# Mutating a nanobody against a type III restriction-modification system methyltransferase

Target, a type III restriction-modification system methyltransferase from Pseudomonadota (possibly a single domain): MNTDFDPQIDFLPKIDLNNEQLHQLLTTWRVFDGCRLTEKVETFDLAGYTAYCCRQHLYLLASGFTSESVKALIERLDHDKDFVPERIVLFGENIDSAMQKELAQAVKTYANKKGLNNLSVLARY

Starting nanobody, numbered sequentially along the chain: QVQLVESGGGLVQPGRSLRLSCAASGYPVRFYGMAWYRQAPGKQRELVASIRISGSTNYADSVKGRFTISRDNGKNTVYLQMNSLKPEDTAVYYCNVPGTDYWGQGTQVTVSS

Predicted starting complex, target first:
Amino acid sequence: MNTDFDPQIDFLPKIDLNNEQLHQLLTTWRVFDGCRLTEKVETFDLAGYTAYCCRQHLYLLASGFTSESVKALIERLDHDKDFVPERIVLFGENIDSAMQKELAQAVKTYANKKGLNNLSVLARY
Amino acid sequence: QVQLVESGGGLVQPGRSLRLSCAASGYPVRFYGMAWYRQAPGKQRELVASIRISGSTNYADSVKGRFTISRDNGKNTVYLQMNSLKPEDTAVYYCNVPGTDYWGQGTQVTVSS
Repeated sequence: MNTDFDPQIDFLPKIDLNNEQLHQLLTTWRVFDGCRLTEKVETFDLAGYTAYCCRQHLYLLASGFTSESVKALIERLDHDKDFVPERIVLFGENIDSAMQKELAQAVKTYANKKGLNNLSVLARY
Repeated sequence: QVQLVESGGGLVQPGRSLRLSCAASGYPVRFYGMAWYRQAPGKQRELVASIRISGSTNYADSVKGRFTISRDNGKNTVYLQMNSLKPEDTAVYYCNVPGTDYWGQGTQVTVSS
């Protein structure tokens, strides 16, 4: 058995990812979403939380996403013309249901205010 | 890309068992969840069972206690053990990576006396 996957951790609501696991998860998910392996993955700091973007898909994978991260995300959408995600994909095991709801509500409110029909939030598990 | 291939379907009598397999290729199954859906003729496709990255499982009420989803990361395969089969379980069974358009081709299960 690979020591990277502790069976006891598989049942936890939060999965701590080392850099290798995070890279593998990101690679798998962005390929599912149509990002070619040769395409650039950009990183974004959201008040100390690192998010990843490829092909208008923004990935929130690690633990530690907070209300400050939500605020930073909305501010970045509003001020950075080059930050144009169309889908926000979060790892639901690392972002609890209350935070998922807060993010979805904030994104919906922002999208409605700006008339954006293509901005969505998706949880994967 | 990921390919999903279902197998294990067939014709069985009521009360018998079948085990379906969903063999995944391309990327390790441990980094994505998997679900089994079924579709009977003239019906909408419905969720039967799912397994998360964490290993947590979920089942439709109609199959709870009879069906078990499991995962073998070493074989990159997800299983659906179907016990106490009923005629109402007759359908094409599909595996799918939830939240994506990746679907298997389906395997027919027919429960008939």

All structures and changes in binding described here are computed predictions, not laboratory measurements.

## Round 1. Position 98

Methionine in place of the binder's Pro98 makes predicted binding weaker. This CDR3 proline has no stable contact with the target, and the variant cannot be placed with confidence. Proline restricts the backbone, so it may help shape the loop without touching the target. The starting sequence remains the working design.

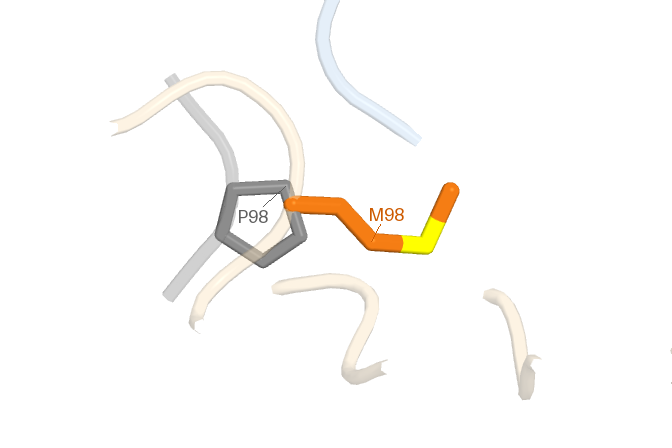
Methionine (orange) in place of Pro98 (gray), with no target residue (blue in the close-ups) near enough to be drawn. These views use one predicted model apiece and draw its polar contacts as dashes; the discussion ignores those that don't recur across predictions.

## Round 2. Position 54

If tryptophan is put in place of the binder's Ser54, binding is likely to be poorer. The CDR2 serine lies against the target's Glu93 and hydrogen-bonds to it, whereas the variant has no reliable binding mode. The large indole ring is probably hard to accommodate beside this target loop. Ser54 stays.

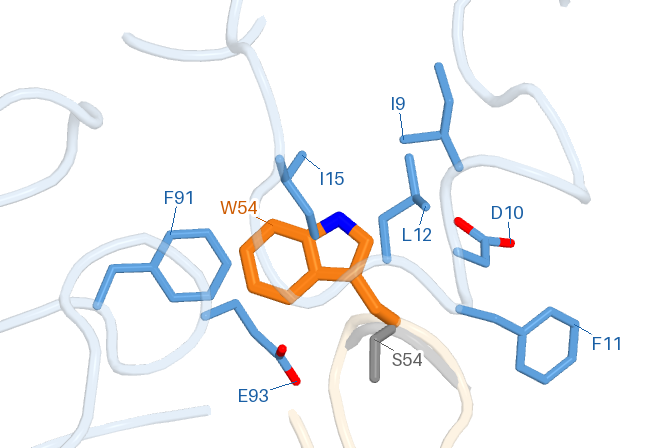
Tryptophan in place of Ser54, overlaid on the earlier pose, near target residues including Ile15, Phe91 and Glu93.

## Round 3. Position 53

With valine in place of Ile53, the binder is predicted to underperform the working design. This CDR2 isoleucine nestles against the target's Trp29, Phe91 and Tyr125, and forms a backbone-to-backbone hydrogen bond with Tyr125. The variant's placement is uncertain. Valine is one carbon shorter and may fill this aromatic patch less well, so isoleucine is retained.

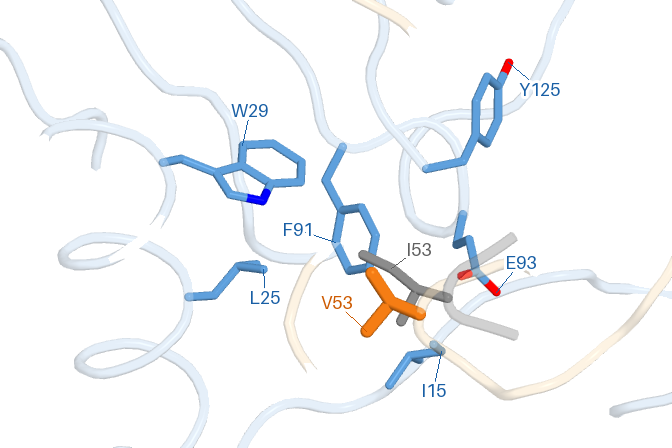
Valine in place of Ile53, with target residues including Trp29, Phe91 and Tyr125.

## Round 4. Position 28

Asparagine in place of the binder's Pro28 makes predicted binding much weaker. The CDR1 proline has no persistent target contact, yet without it no dependable complex emerges. Its ring may hold the loop in a shape that presents the neighboring Tyr27 and Phe31 to the target. The mutation is discarded.

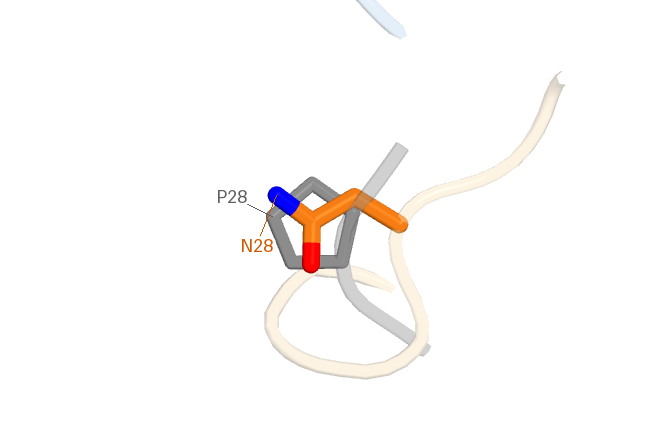
Asparagine in place of Pro28, with no target residue close enough to be shown.

## Round 5. Position 30

If glutamine is put in place of the binder's Arg30, binding is likely to be better. Neither side chain at this CDR1 position touches the target consistently, so the contacts do not explain the gain. The mutation removes a positive charge while keeping the site polar, and any benefit may be indirect. Gln30 enters the working design.

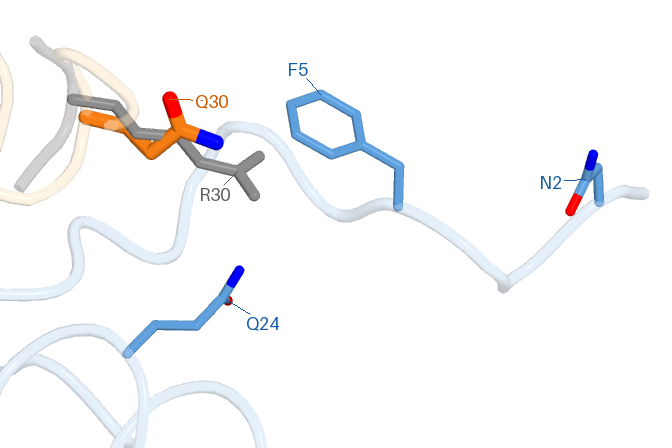
Glutamine in place of Arg30, with the target's Asn2, Phe5 and Gln24.

## Round 6. Position 27

With aspartate in place of Tyr27, the binder is predicted to fall far short of the working design. The CDR1 tyrosine rests on Thr28 and Val31 of a target helix, and the variant finds no convincing position. A short, charged side chain is presumably a poor substitute for a ring covering this largely nonpolar surface. Tyr27 is kept.

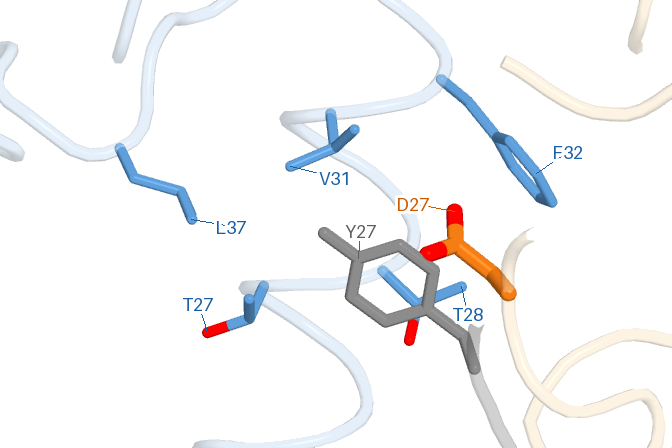
Aspartate in place of Tyr27, with target residues including Thr28, Val31 and Phe32.

## Round 7. Position 32

Leucine in place of the binder's Tyr32 makes predicted binding weaker. Like the CDR1 tyrosine, leucine touches the target's Thr28 and Phe32. The binder shifts, and its Tyr27 also reaches the target's Phe32. The contacts alone do not account for the decline, although a branched side chain may sit awkwardly against the helix. The working design is unchanged.

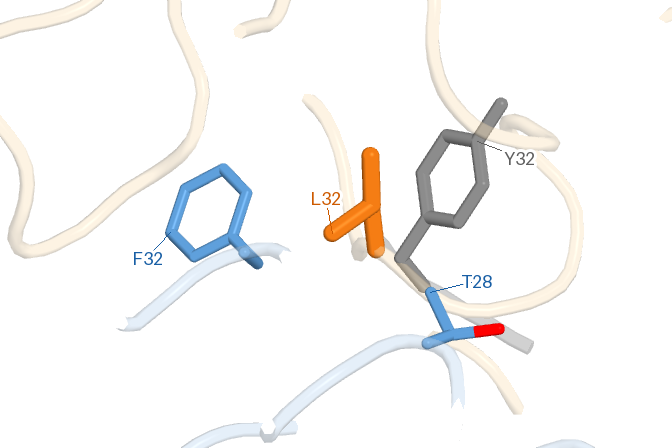
Leucine in place of Tyr32, with the target's Thr28 and Phe32.

## Round 8. Position 28

If aspartate is put in place of the binder's Pro28, binding is likely to be much poorer. As with asparagine, there is no steady contact to lose, but the complex is no longer modelled with confidence. A similar result with a neutral and a charged residue points to the loss of proline's backbone constraint more than to charge. Pro28 remains.

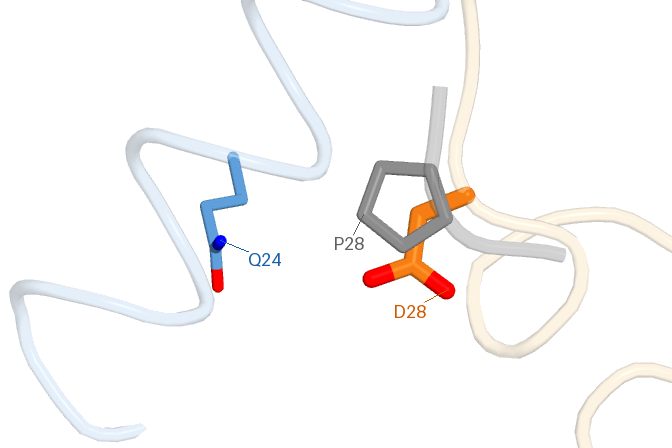
Aspartate in place of Pro28, superimposed on the earlier pose, with the target's Gln24.

## Round 9. Position 33

With tryptophan in place of Gly33, the binder is expected to underperform the working design by a wide margin. This CDR1 glycine makes no lasting target contact, and the variant has no well-defined placement. The ring may crowd the neighboring loops, or the backbone may need glycine's conformational freedom. The mutation is not adopted.

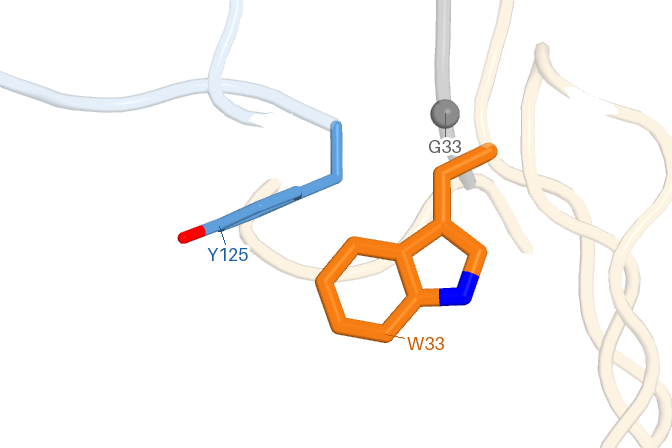
Tryptophan in place of Gly33, with the target's Tyr125.

## Round 10. Position 31

Aspartate in place of the binder's Phe31 makes predicted binding much weaker. In the working design, this CDR1 residue lies along the target's helical Gln21, Gln24 and Leu25, with a backbone hydrogen bond to Trp29. No trustworthy complex is obtained with aspartate. It could in principle keep the backbone bond, so the likelier causes are lost ring packing and the cost of burying a charge. Phe31 stays.

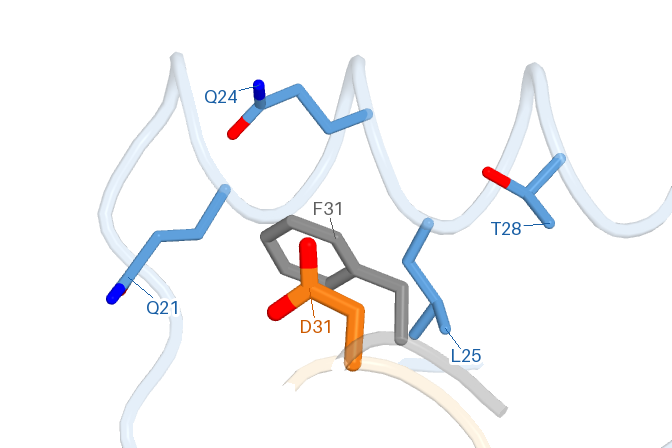
Aspartate in place of Phe31, overlaid on the earlier pose, with the target's Gln21, Gln24, Leu25 and Thr28.

## Round 11. Position 52

If serine is put in place of the binder's Arg52, binding is likely to be far poorer. The CDR2 arginine forms a salt bridge with the target's Glu93 and leans on Tyr125, while the variant's binding mode is unresolved. Serine has neither the charge nor the reach to reproduce these interactions, which plausibly explains the loss. Arg52 is retained.

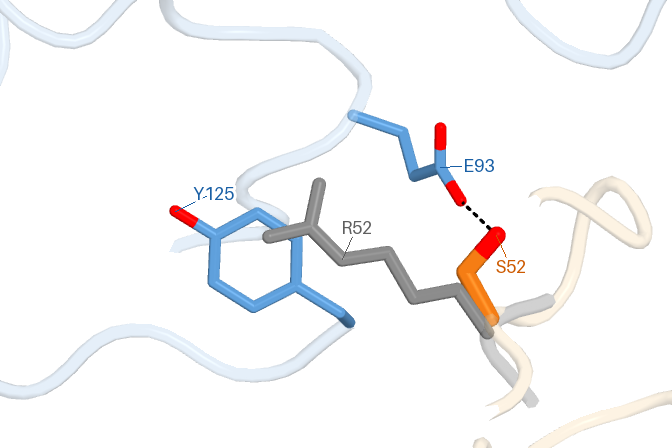
Serine in place of Arg52, with the target's Glu93 and Tyr125.

## Round 12. Position 53

With phenylalanine in place of Ile53, the binder is predicted to do much worse than the working design. Isoleucine fits against the target's Trp29, Phe91 and Tyr125, but phenylalanine yields no credible arrangement. Its rigid ring may be too large and could disturb the backbone hydrogen bond to Tyr125. Together with valine, this suggests that shape matters here as well as hydrophobicity. Isoleucine is kept.

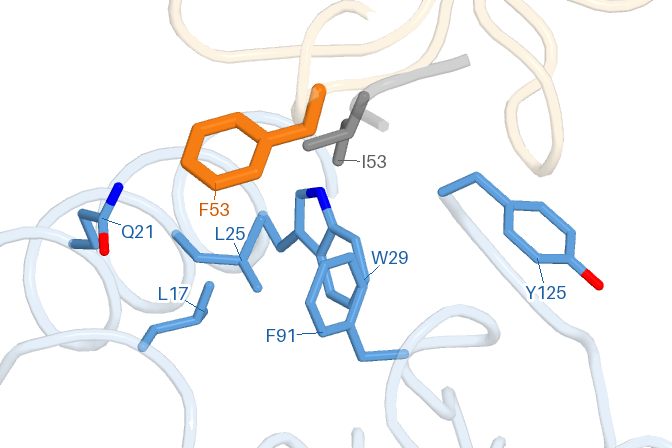
Phenylalanine in place of Ile53, with target residues including Leu25, Trp29, Phe91 and Tyr125.

## Round 13. Position 32

Serine in place of the binder's Tyr32 makes predicted binding stronger. Serine keeps the contact with the target's Phe32 but gives up the one with Thr28. The binder repositions, and its Tyr27 exchanges the target's Val31 for Phe32.

Tyr27 also gains that contact in the leucine variant, so this alone is unlikely to explain the improvement. A small polar side chain may instead let CDR1 settle more comfortably against the helix. Ser32 joins Gln30 in the working design.

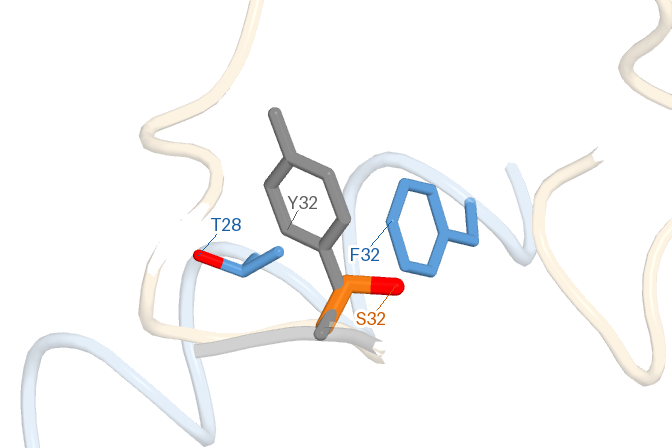
Serine in place of Tyr32, with the target's Thr28 and Phe32.

## Round 14. Position 100

If asparagine is put in place of the binder's Thr100, binding is likely to be much poorer. This CDR3 threonine is one of several binder residues gathered around the target's Phe32, and the variant cannot be reliably positioned. Threonine's methyl group may suit the aromatic ring better than a polar amide does. The mutation is dropped.

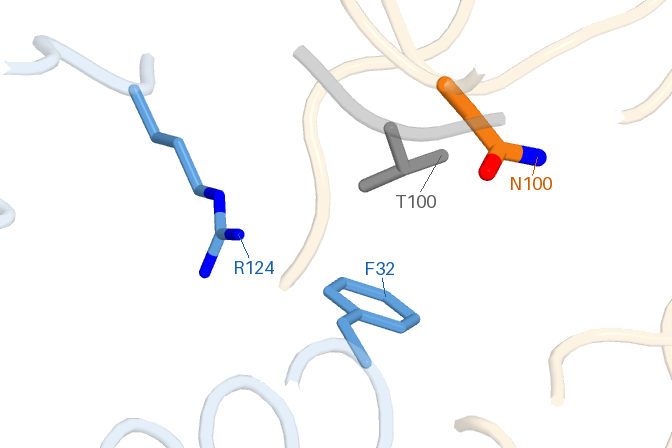
Asparagine in place of Thr100, laid onto the earlier pose, with the target's Phe32 and Arg124.

## Round 15. Position 54

With alanine in place of Ser54, the binder is predicted to roughly match the working design. Alanine loses the hydrogen bond to the target's Glu93 but still touches that residue, and it also meets Ile15 as the pose adjusts. The bond may be dispensable, or the new nonpolar contact may compensate. Set beside tryptophan, this suggests that small size matters more than the hydroxyl. With no clear gain, Ser54 stays.

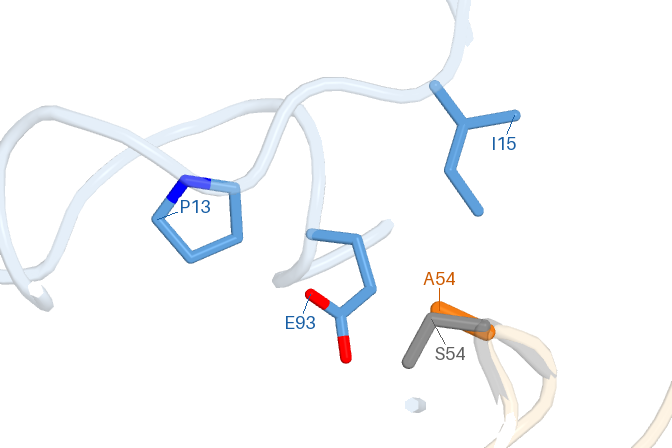
Alanine in place of Ser54, with the target's Pro13, Ile15 and Glu93.

## Round 16. Position 99

Alanine in place of the binder's Gly99 makes predicted binding stronger. The CDR3 glycine only grazes Leu122 and Arg124 on a target strand. Alanine brushes these and Ala123 as well, and the pose shifts. Such light contacts hardly explain the gain by themselves, but the methyl group may fill a little space or steady the loop. Ala99 is carried forward.

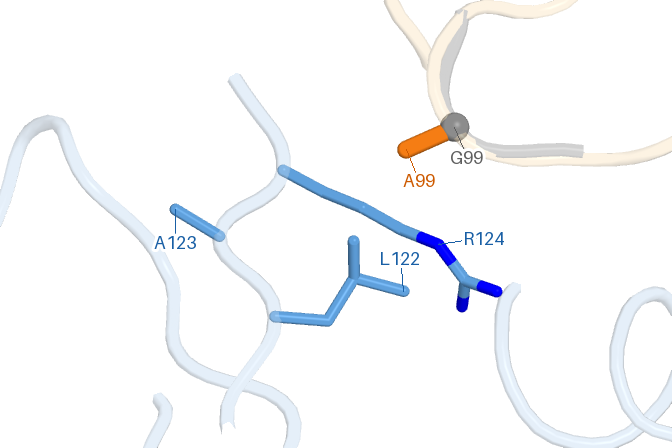
Alanine in place of Gly99, with the target's Leu122, Ala123 and Arg124.

## Round 17. Position 52

If asparagine is put in place of the binder's Arg52, binding is likely to be far poorer. Arginine pairs with the target's Glu93 and lies against Tyr125, whereas the variant again has no secure placement. Asparagine, like serine, can form hydrogen bonds but is short and neutral, which supports a need for arginine's charge, its length or both. Arg52 remains.

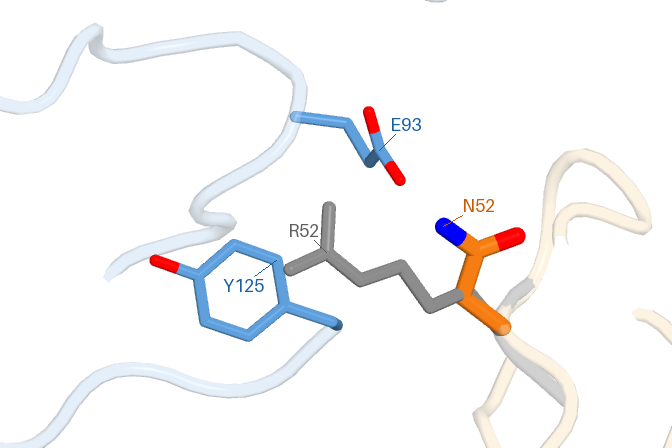
Asparagine in place of Arg52, superimposed on the earlier pose, with the target's Glu93 and Tyr125.

## The final design

The best design carries glutamine in place of Arg30, serine in place of Tyr32 and alanine in place of Gly99. It is predicted to bind far better than the starting nanobody, and its interface is modelled with confidence.

Final sequence: QVQLVESGGGLVQPGRSLRLSCAASGYPVQFSGMAWYRQAPGKQRELVASIRISGSTNYADSVKGRFTISRDNGKNTVYLQMNSLKPEDTAVYYCNVPATDYWGQGTQVTVSS

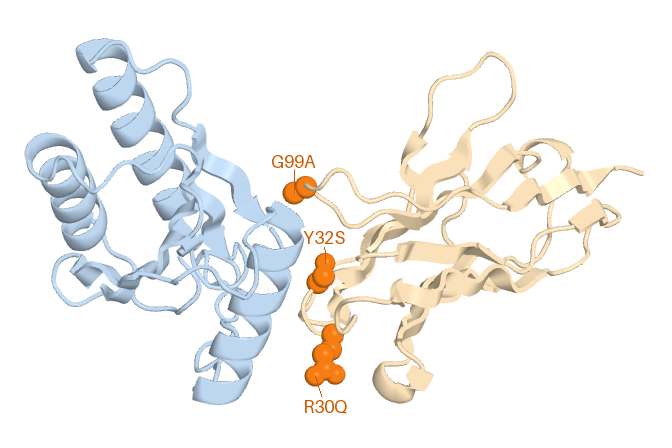
The final complex, with the target in pale blue, the binder in pale orange and the side chains that differ from the start as orange spheres.

## What the predictions favor

On the target's helical face, the predictions favor aromatic and other nonpolar packing. The binder's Phe31 covers the target's Gln21, Gln24, Leu25 and Thr28 and makes a backbone hydrogen bond to Trp29, while Tyr27 spans the target's Thr28 and Phe32. That target phenylalanine is also surrounded by the binder's Val2, Ser32, Val97, Thr100 and Tyr102. Serine is preferred to tyrosine or leucine at binder position 32, and threonine to asparagine at 100.

Around the target's Phe91, Glu93 and Tyr125, the predictions favor a long, positive side chain at binder position 52 for the salt bridge to Glu93. Position 53 is best served by isoleucine, which meets Phe91 and Tyr125 and pairs with the Tyr125 backbone. Position 54 suits a small residue, either serine or alanine. At the edges of the interface, glutamine at 30 and alanine at 99 help for less certain reasons.

The changes to avoid in the binder are aspartate at 27 or 31, short neutral residues at 52, a smaller or bulkier residue at 53, and tryptophan at 33 or 54. The predictions also favor keeping Pro28 and Pro98, which make no steady target contact but may hold the binding loops in shape.